The target was a bacterial two-component system response regulator, possibly a single domain of the protein. Its site comprised a helical surface and neighbouring loops, including the N-terminal tail. The binder was a 115-residue nanobody, numbered sequentially along its chain rather than by an antibody scheme.

Target sequence: MEDELTMPSEPRVRPLILLADDDVDIRTLVRLAIEGIDCDIIEASDGEIALEQILVEAPNLVVLDVMMPGLTGWEVCKYVKSKEGYKEIQILMLTAVGETVNQMTAPLYGADAYLDKPFDMDEIVQVIQGLLSKLKS

Starting nanobody: EVQLVESGGGLVQAGESLRLSCAASGSLTNVIEEGWYRQPPGKQREGVAAILIGGRLVYAESVKGRFAISKANAKNTVYLQMNSLRPEDTAVYYCKVDLLYPEYWGQGTQVTVSS

In silico complex, binder last:
Amino acid sequence: MEDELTMPSEPRVRPLILLADDDVDIRTLVRLAIEGIDCDIIEASDGEIALEQILVEAPNLVVLDVMMPGLTGWEVCKYVKSKEGYKEIQILMLTAVGETVNQMTAPLYGADAYLDKPFDMDEIVQVIQGLLSKLKS
Amino acid sequence: EVQLVESGGGLVQAGESLRLSCAASGSLTNVIEEGWYRQPPGKQREGVAAILIGGRLVYAESVKGRFAISKANAKNTVYLQMNSLRPEDTAVYYCKVDLLYPEYWGQGTQVTVSS
């Protein structure tokens, strides 16, 4: 849709990654894990802040917690993927133990990858790097 | 179910001002965006101004400093104050309210700016 107010006028040189999780320890762990990646990082501590940042900054990748105050990560993901101007944004969902997304419901939300908490530092780096590689087109 | 009614359009001369109003009927919950879009003659619809979730205001570059968006929550009404109007602002102006999944659009109000 060509009428999005906040879409960047030119492609980014460095990927912008949004870390959206209400747990500061998780945001710190993910930031530490990806510090070797050439990217810029912004953070959000709840679903409303996360969605506002997505709409304004149009990050290339969002690491998105499911259970946040305000909007849930699923609500944010489904909304973002429903908008033509934002559907290329890569979304990695972080899910808690026991909140396993089955394959029949995953297409309804449209996330690009899923990772259960707790996660291995190497595992999340590999998933993030895989998602970022899709931005080269 | 939400219905949006725009008002305040018309014909004005360059340099003059107009104020558009968008009154929403119905319950507004989980509002993601409330804003104004416009379709100039022969062109695609484009964003003008919006109030995003969390209250942040955004504007198209072409209207920054001239237009101001605001909301009266008690009236479920969003306003667009348009100052220093130019002929290129001529368009049909649409109100949009985006709730988490259904988005709603008004029928549009014509703004014509003569030189």
């Amino acid at each position: 849709m060509e009428d999005e107010l906040t879409m960047p006028s030119e492609p980014r040189v460095r990927p912008l990654i949004l870390l959206a999780d209400d747990d500061v320890d998780i945001r710190t762990l993910v930031r530490l894990a990806i510090e070797g990646i050439d990217c810029d990082i912004i953070e959000a501590s709840d679903g409303e802040i996360a969605l506002e940042q997505i709409l304004v900054e149009a990050p290339n990748l969002v690491v998105l917690d499911v259970m946040m105050p305000g909007l849930t990560g699923w609500e944010v993901c489904k909304y973002v993927k429903s908008k033509e101007g934002y559907k290329e944004i890569q979304i990695l969902m972080l899910t808690a133990v026991g909140e396993t997304v089955n394959q029949m419901t995953a297409p309804l939300y449209g996330a690009d990858a899923y990772l259960d908490k707790p996660f291995d530092m190497d595992e999340i780096v590999q998933v993030i790097q895989g998602l970022l590689s899709k931005l080269k087109s | 179910e939400v219905q949006l009614v725009e008002s305040g359009g018309g014909l004005v001369q360059a340099g003059e001002s107009l104020r558009l109003s968008c009154a929403a009927s119905g319950s507004l919950t989980n509002v993601i965006e409330e804003g104004w879009y416009r379709q100039p003659p022969g062109k695609q619809r484009e964003g003008v101004a919006a109030i995003l979730i969390g209250g942040r205001l955004v504007y198209a570059e072409s209207v920054k400093g001239r237009f101001a968006i605001s909301k009266a929550n008690a009236k479920n009404t969003v306003y667009l104050q348009m100052n220093s109007l130019r002929p290129e602002d001529t368009a049909v102006y649409y109100c949009k309210v985006d709730l988490l999944y259904p988005e709603y659009w008004g029928q549009g109000t014509q703004v014509t700016v003569s030189s």

In the starting complex, the binder's CDR1 lay against target L51 and Y79, while CDR2 covered the stretch from target E48 to V56 and reached L5, T6 and L71. CDR3 met target E75, K78, Y79 and K83, and the framework touched target D3. All structures and outcomes here were predicted by computation, not measured. Each candidate was compared with the parent, the best design up to that point.

The first candidate carried I53Y/R56I in CDR2. I53 had packed against target E48, L51, E52 and L71, while R56 lay on target V56 and formed a salt bridge with E52. The candidate ranked far lower, and no reliable complex was obtained. An aromatic ring may have crowded the space around position 53, or the lost charge pair may have mattered.

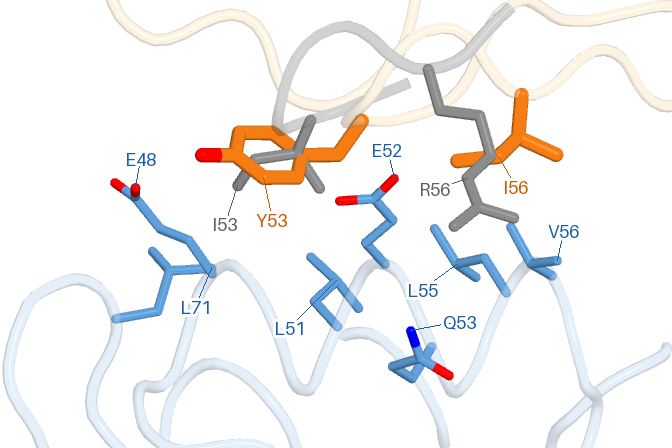
I53Y/R56I near target E48, L51, E52, V56 and L71, with old side chains in gray, new ones in orange and target residues in blue. In every panel, a dashed line is a polar contact in that particular model; only those that persist from model to model count as bonds in the text.

N30R/E33I altered two CDR1 residues that had no stable contact with the target. This candidate was predicted to bind better and became the parent. R30 formed a salt bridge with target E75, I33 packed on target L55, and binder L52 gained contact with target T6. Both the charge pairing and the replacement of an acid beside a leucine were plausible contributors.

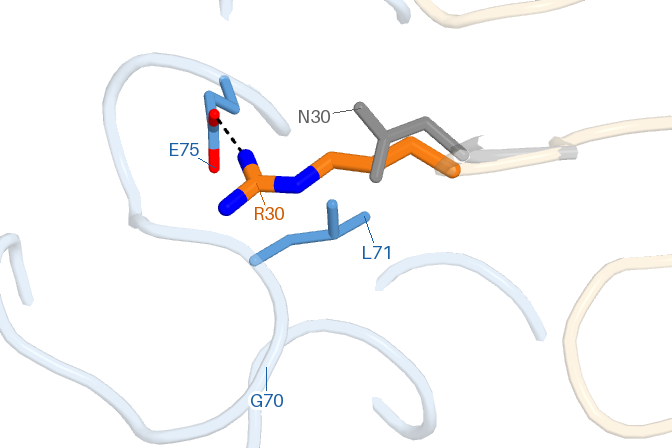
N30R near target G70, L71 and E75.

In L52R/G54K, the binder's L52 had rested on target T6, and G54 had only grazed target E52. Predicted binding was weaker. R52 paired with target E52 and hydrogen-bonded to the L5 backbone, and K54 paired with target E48, but binder R56 lost its packing on target V56. The added salt bridges perhaps failed to repay the lost nonpolar contact or the loop flexibility of glycine.

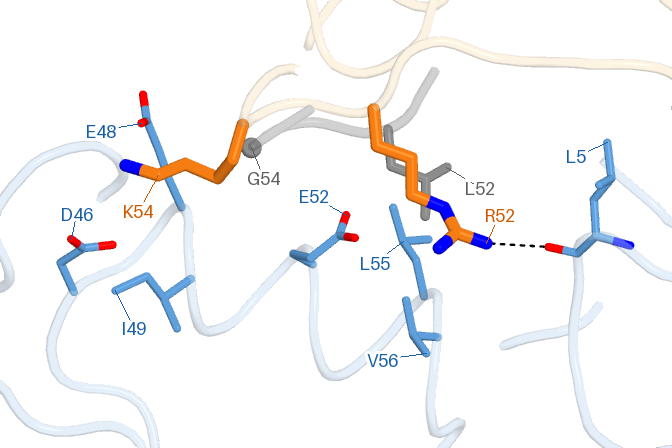
L52R/G54K near target L5, E48, E52 and V56.

L100F/E103G changed CDR3, where L100 had packed on target E75 and Y79 and E103 had paired with target K83. The changes were expected to reduce affinity. F100 kept its neighbours and also reached target K78, whereas G103 made no lasting contact. Losing the acid opposite the lysine was a likely cost, although an effect of the ring could not be excluded.

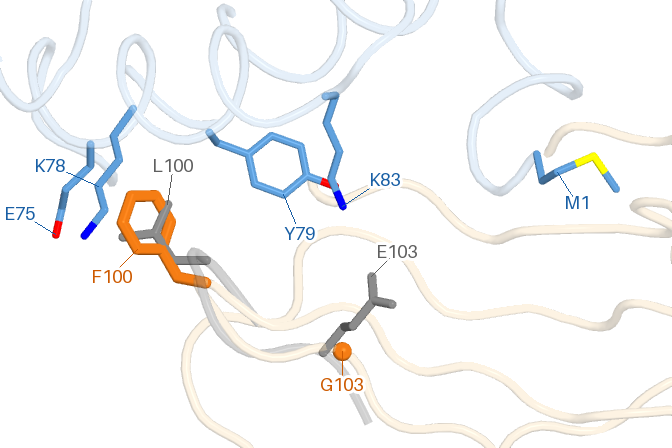
L100F/E103G near target E75, K78, Y79 and K83.

I32Y/I53M replaced two isoleucines, the first packed on target L51 and Y79 and the second on target E48, L51, E52 and L71. By the model, this candidate was far less likely to bind, and its placement was uncertain. Both new side chains were longer and lacked isoleucine's branch near the backbone, so either may have fitted poorly around target L51.

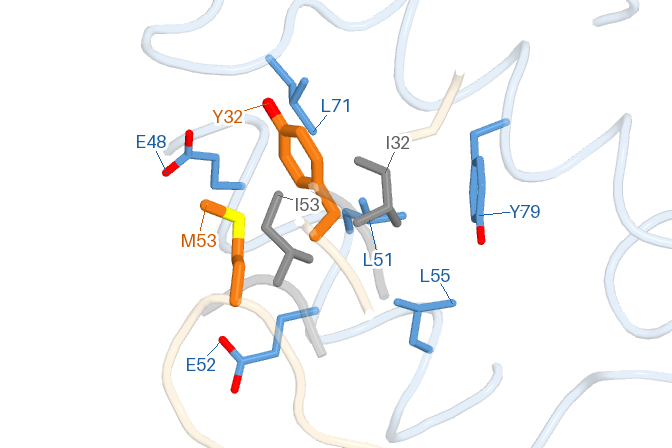
I32Y/I53M near target E48, L51, L71 and Y79.

L52E/G55F acted on a binder leucine touching target T6 and a glycine at the edge of target E52. Binding was predicted to be much worse, with no dependable arrangement of the chains. The new glutamate may have been repelled by the acidic target surface, and phenylalanine may have strained the CDR2 turn.

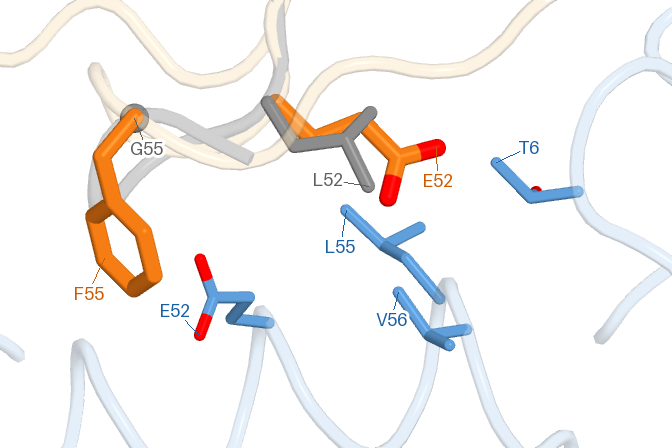
L52E/G55F laid onto the earlier design's pose, near target T6, E52, L55 and V56.

Before V58S/D98I, binder V58 packed on target T6, while D98 packed against and hydrogen-bonded to target Y79 and paired with K83. The candidate ranked lower. S58 contacted target L5 and bonded to its backbone, but I98 scarcely reached target Y79. Binder I33 also left target L55, and E103 lost its bridge to target K83. New framework hydrogen bonds to target D3 and E4 apparently did not offset these losses.

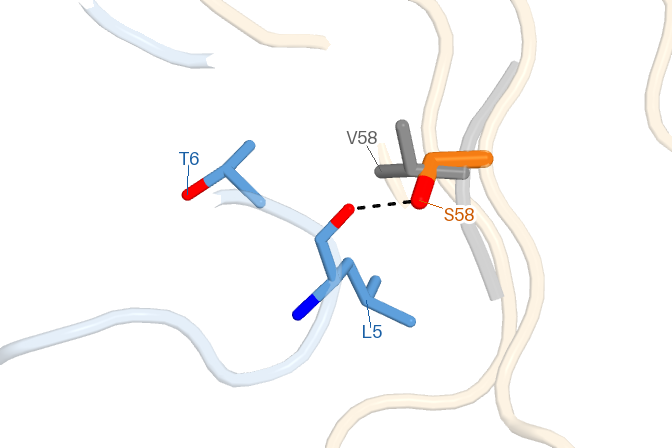
V58S near target L5 and T6.

D98S/E103D changed the two binder acids paired with target K83, of which D98 also bonded to target Y79. The changes were expected to enhance affinity and were carried forward. S98 kept the hydrogen bond to target Y79, and D103 kept the bridge to K83 despite lying near the like-charged target E2. One acid may have sufficed for the lysine, with serine bonding to the tyrosine without the cost of burying a charge.

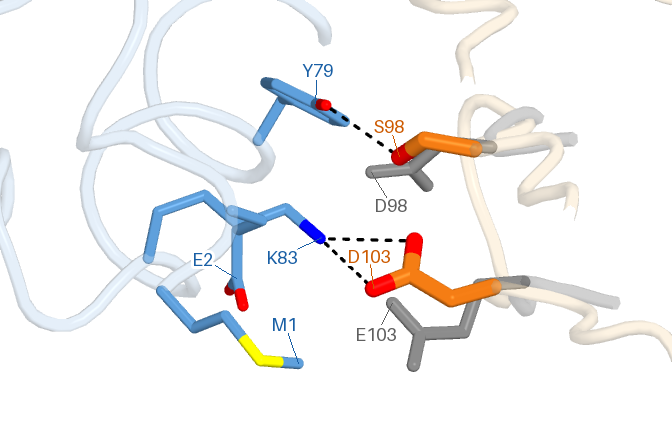
D98S/E103D near target M1, E2, Y79 and K83.

I32T/S98G altered two binder residues at target Y79: I32 had packed on it and on target L51, and S98 had hydrogen-bonded to it. Much weaker binding was predicted. T32 retained both neighbours and bonded to target Y79 itself, but G98 made no stable contact and binder I33 lost target L55. A smaller, polar residue probably suited this nonpolar patch poorly, and the missing serine hydroxyl may have added to the loss.

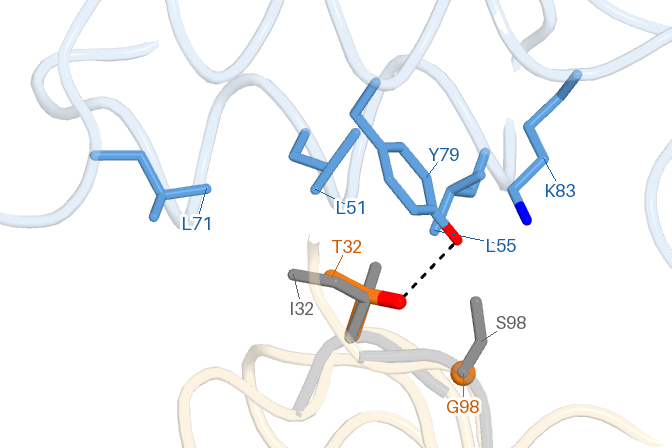
I32T/S98G near target L51, L55, Y79 and K83.

R30G/S98D replaced the arginine paired with target E75 and the serine bonded to target Y79. The candidate was predicted to bind worse. D98 recovered its earlier contacts with target Y79 and K83, while G30 had no steady partner. CDR2 also lost contacts that the parent made with target E52, namely packing by L52 and backbone hydrogen bonds from G54 and R56. The broken E75 bridge was a plausible cause, though the returning aspartate may have contributed.

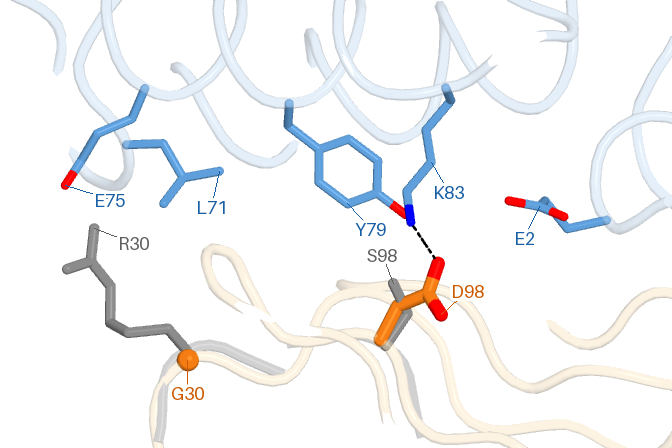
R30G/S98D near target E75, Y79 and K83.

In G54D/Y59G, the G54 backbone had bonded to target E52, and Y59 had brushed target L5. This candidate ranked far below the parent and could not be placed with confidence. Aspartate would have brought negative charge toward the target's glutamates, while removing the tyrosine may have loosened the nanobody's own fold.

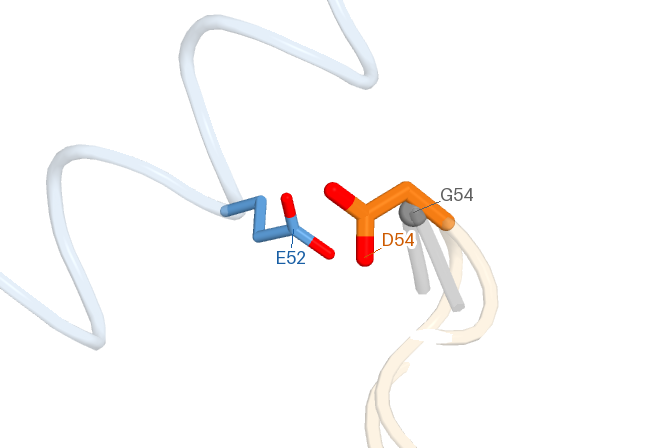
G54D laid onto the earlier design's pose, near target E52.

R30D/I32L reversed the charge paired with target E75 and exchanged the isoleucine on target L51 and Y79 for its isomer. A large reduction in affinity was expected. D30 found no partner, while L32 kept its neighbours and added target L71. Binder I53, G54 and R56 lost packing or backbone bonds with target E52. Repulsion from target E75 was a likely factor, and leucine's different shape may have shifted the adjoining loop.

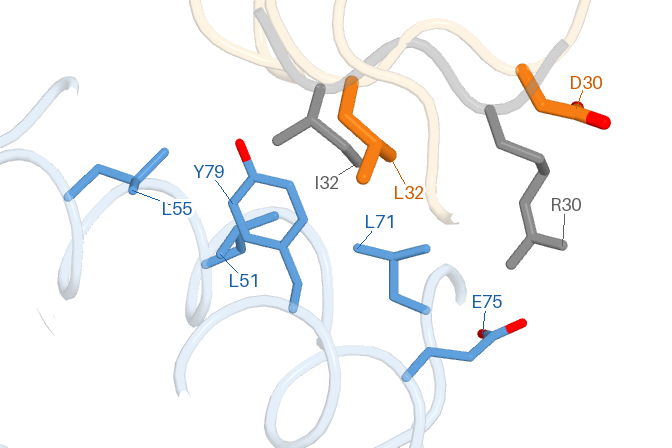
R30D/I32L near target L51, L71, E75 and Y79.

R30K/G55D changed the arginine at target E75 and a glycine whose backbone bonded to target E52. Predicted binding was essentially unchanged, and the parent was retained. K30 preserved the salt bridge, suggesting that either basic residue could serve. D55 made no lasting contact, and neighbouring CDR2 backbone bonds to target E52 disappeared, while binder I53 gained target L51. Those bonds therefore seemed dispensable in this setting.

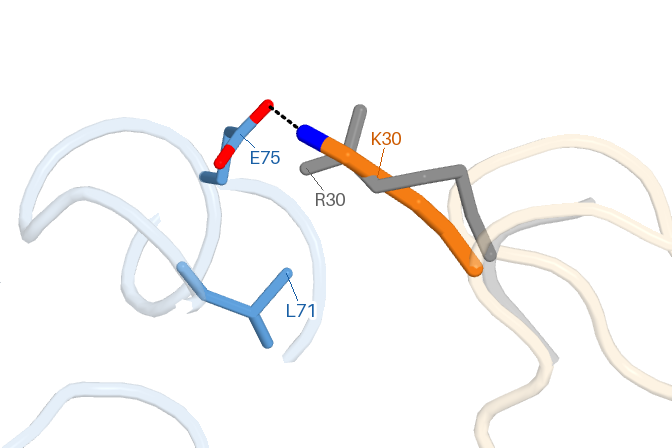
R30K near target L71 and E75.

I53L/D103E made conservative changes to the isoleucine on target E48, E52 and L71 and the aspartate paired with target K83. The model judged this candidate less likely to bind. L53 touched target L51 in place of L71, and binder L52 lost its packing on target T6 and E52. E103 kept the salt bridge. Side-chain shape at position 53 may have mattered, as may the length of the acid.

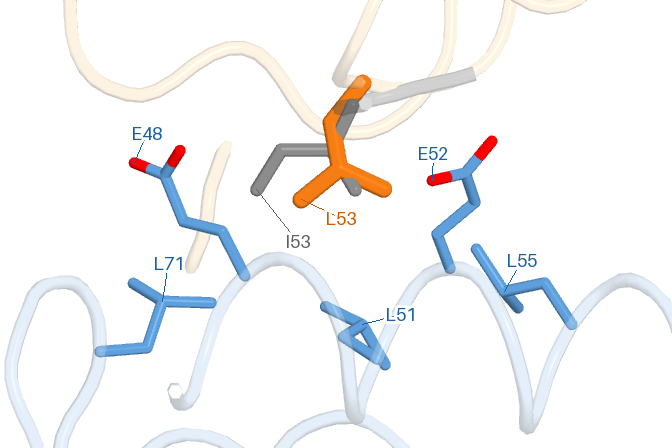
I53L near target E48, L51, E52 and L71.

I32Y/L100K replaced two nonpolar residues on target Y79, of which I32 also touched target L51 and L100 touched target E75. The candidate was predicted to bind far more weakly. It moved to a different pose, with Y32 against target M67 and T72 and K100 paired with target D21, D22 and D65. These salt bridges probably reflected displacement from the original site after its packing was disrupted.

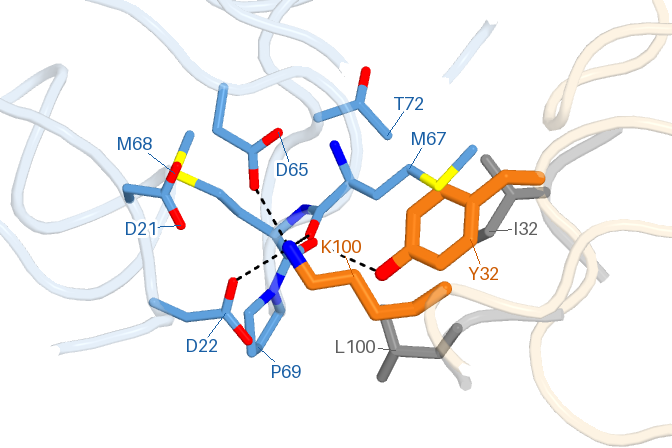
I32Y/L100K, with the old binder laid onto the new pose, near target D21, D22, D65, M67 and T72.

L99T/P102G changed two CDR3 residues, with L99 only skimming target Y79 and P102 making no steady contact. Tighter binding was predicted, and this candidate became the parent. T99 remained marginal and G102 had no partner, so the contacts did not explain the gain. A change in loop conformation or flexibility was one possibility.

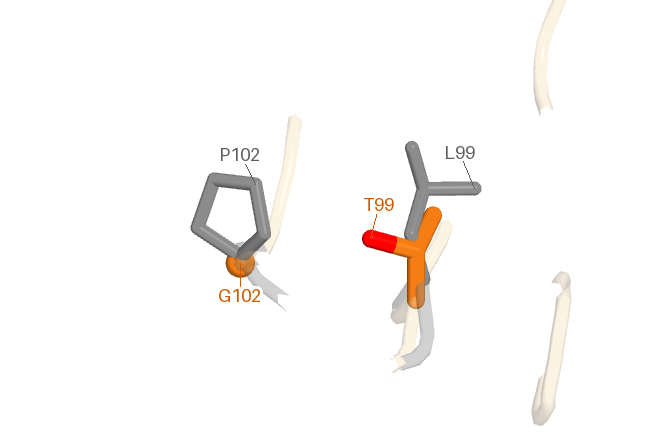
L99T/P102G, with no target residue close enough to be drawn.

G55K/V58S replaced the glycine bonded through its backbone to target E52 and the valine packed on target L5 and T6. It ranked below the parent. K55 found no stable partner despite the nearby acids, and S58 again bonded to the target L5 backbone without packing on T6. Binder I53 lost target L71, and L52 and G54 lost target E52. Both candidates containing V58S fared worse, suggesting that valine suited the tail better, though the change was never tested alone.

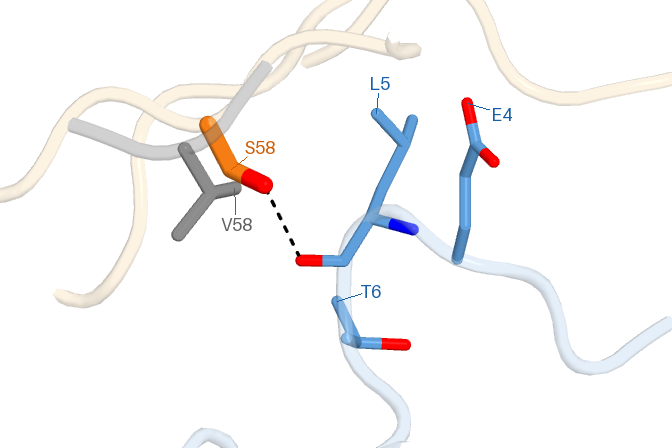
V58S near target E4, L5 and T6.

The best design overall carried N30R/E33I/D98S/L99T/P102G/E103D. It ranked far above the starting nanobody, and its interface was predicted with confidence. In this complex, S98 bonded to both target Y79 and K83, and framework residues Y37, R45 and W105 packed on target M1.

Final nanobody: EVQLVESGGGLVQAGESLRLSCAASGSLTRVIIEGWYRQPPGKQREGVAAILIGGRLVYAESVKGRFAISKANAKNTVYLQMNSLRPEDTAVYYCKVSTLYGDYWGQGTQVTVSS

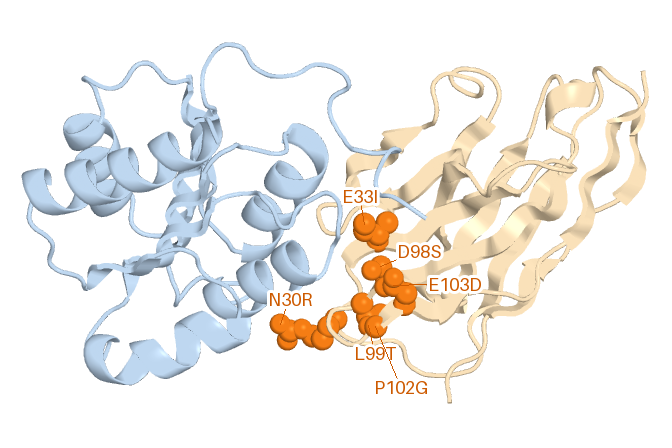
The final complex, with the target in pale blue, the binder in pale orange and side chains that differ from the start as orange spheres.

Because changes came in pairs, the preferences at individual positions remained inferences. The predictions favored a close-fitting aliphatic centre, with binder I32 on target L51 and Y79, I33 on target L55, I53 between target E48, E52 and L71, and L100 on target E75 and Y79. Every candidate that replaced I32 or I53 ranked lower, even with leucine. Binder L52 and V58 supplied nonpolar contact with the target's tail, and R56 lay across target E52 and V56.

Around this centre, the predictions favored arginine or lysine at binder position 30 for target E75, a small hydrogen-bonding residue such as serine at 98 for target Y79, and an acid at 103, aspartate in the best design, for target K83. They also favored glycine at 54 and the T99/G102 pair, while position 55 tolerated aspartate in one candidate. They weighed against aromatic residues at 32 or 53, acids at 30, 52 or 54, and extra salt bridges gained at the expense of nonpolar packing.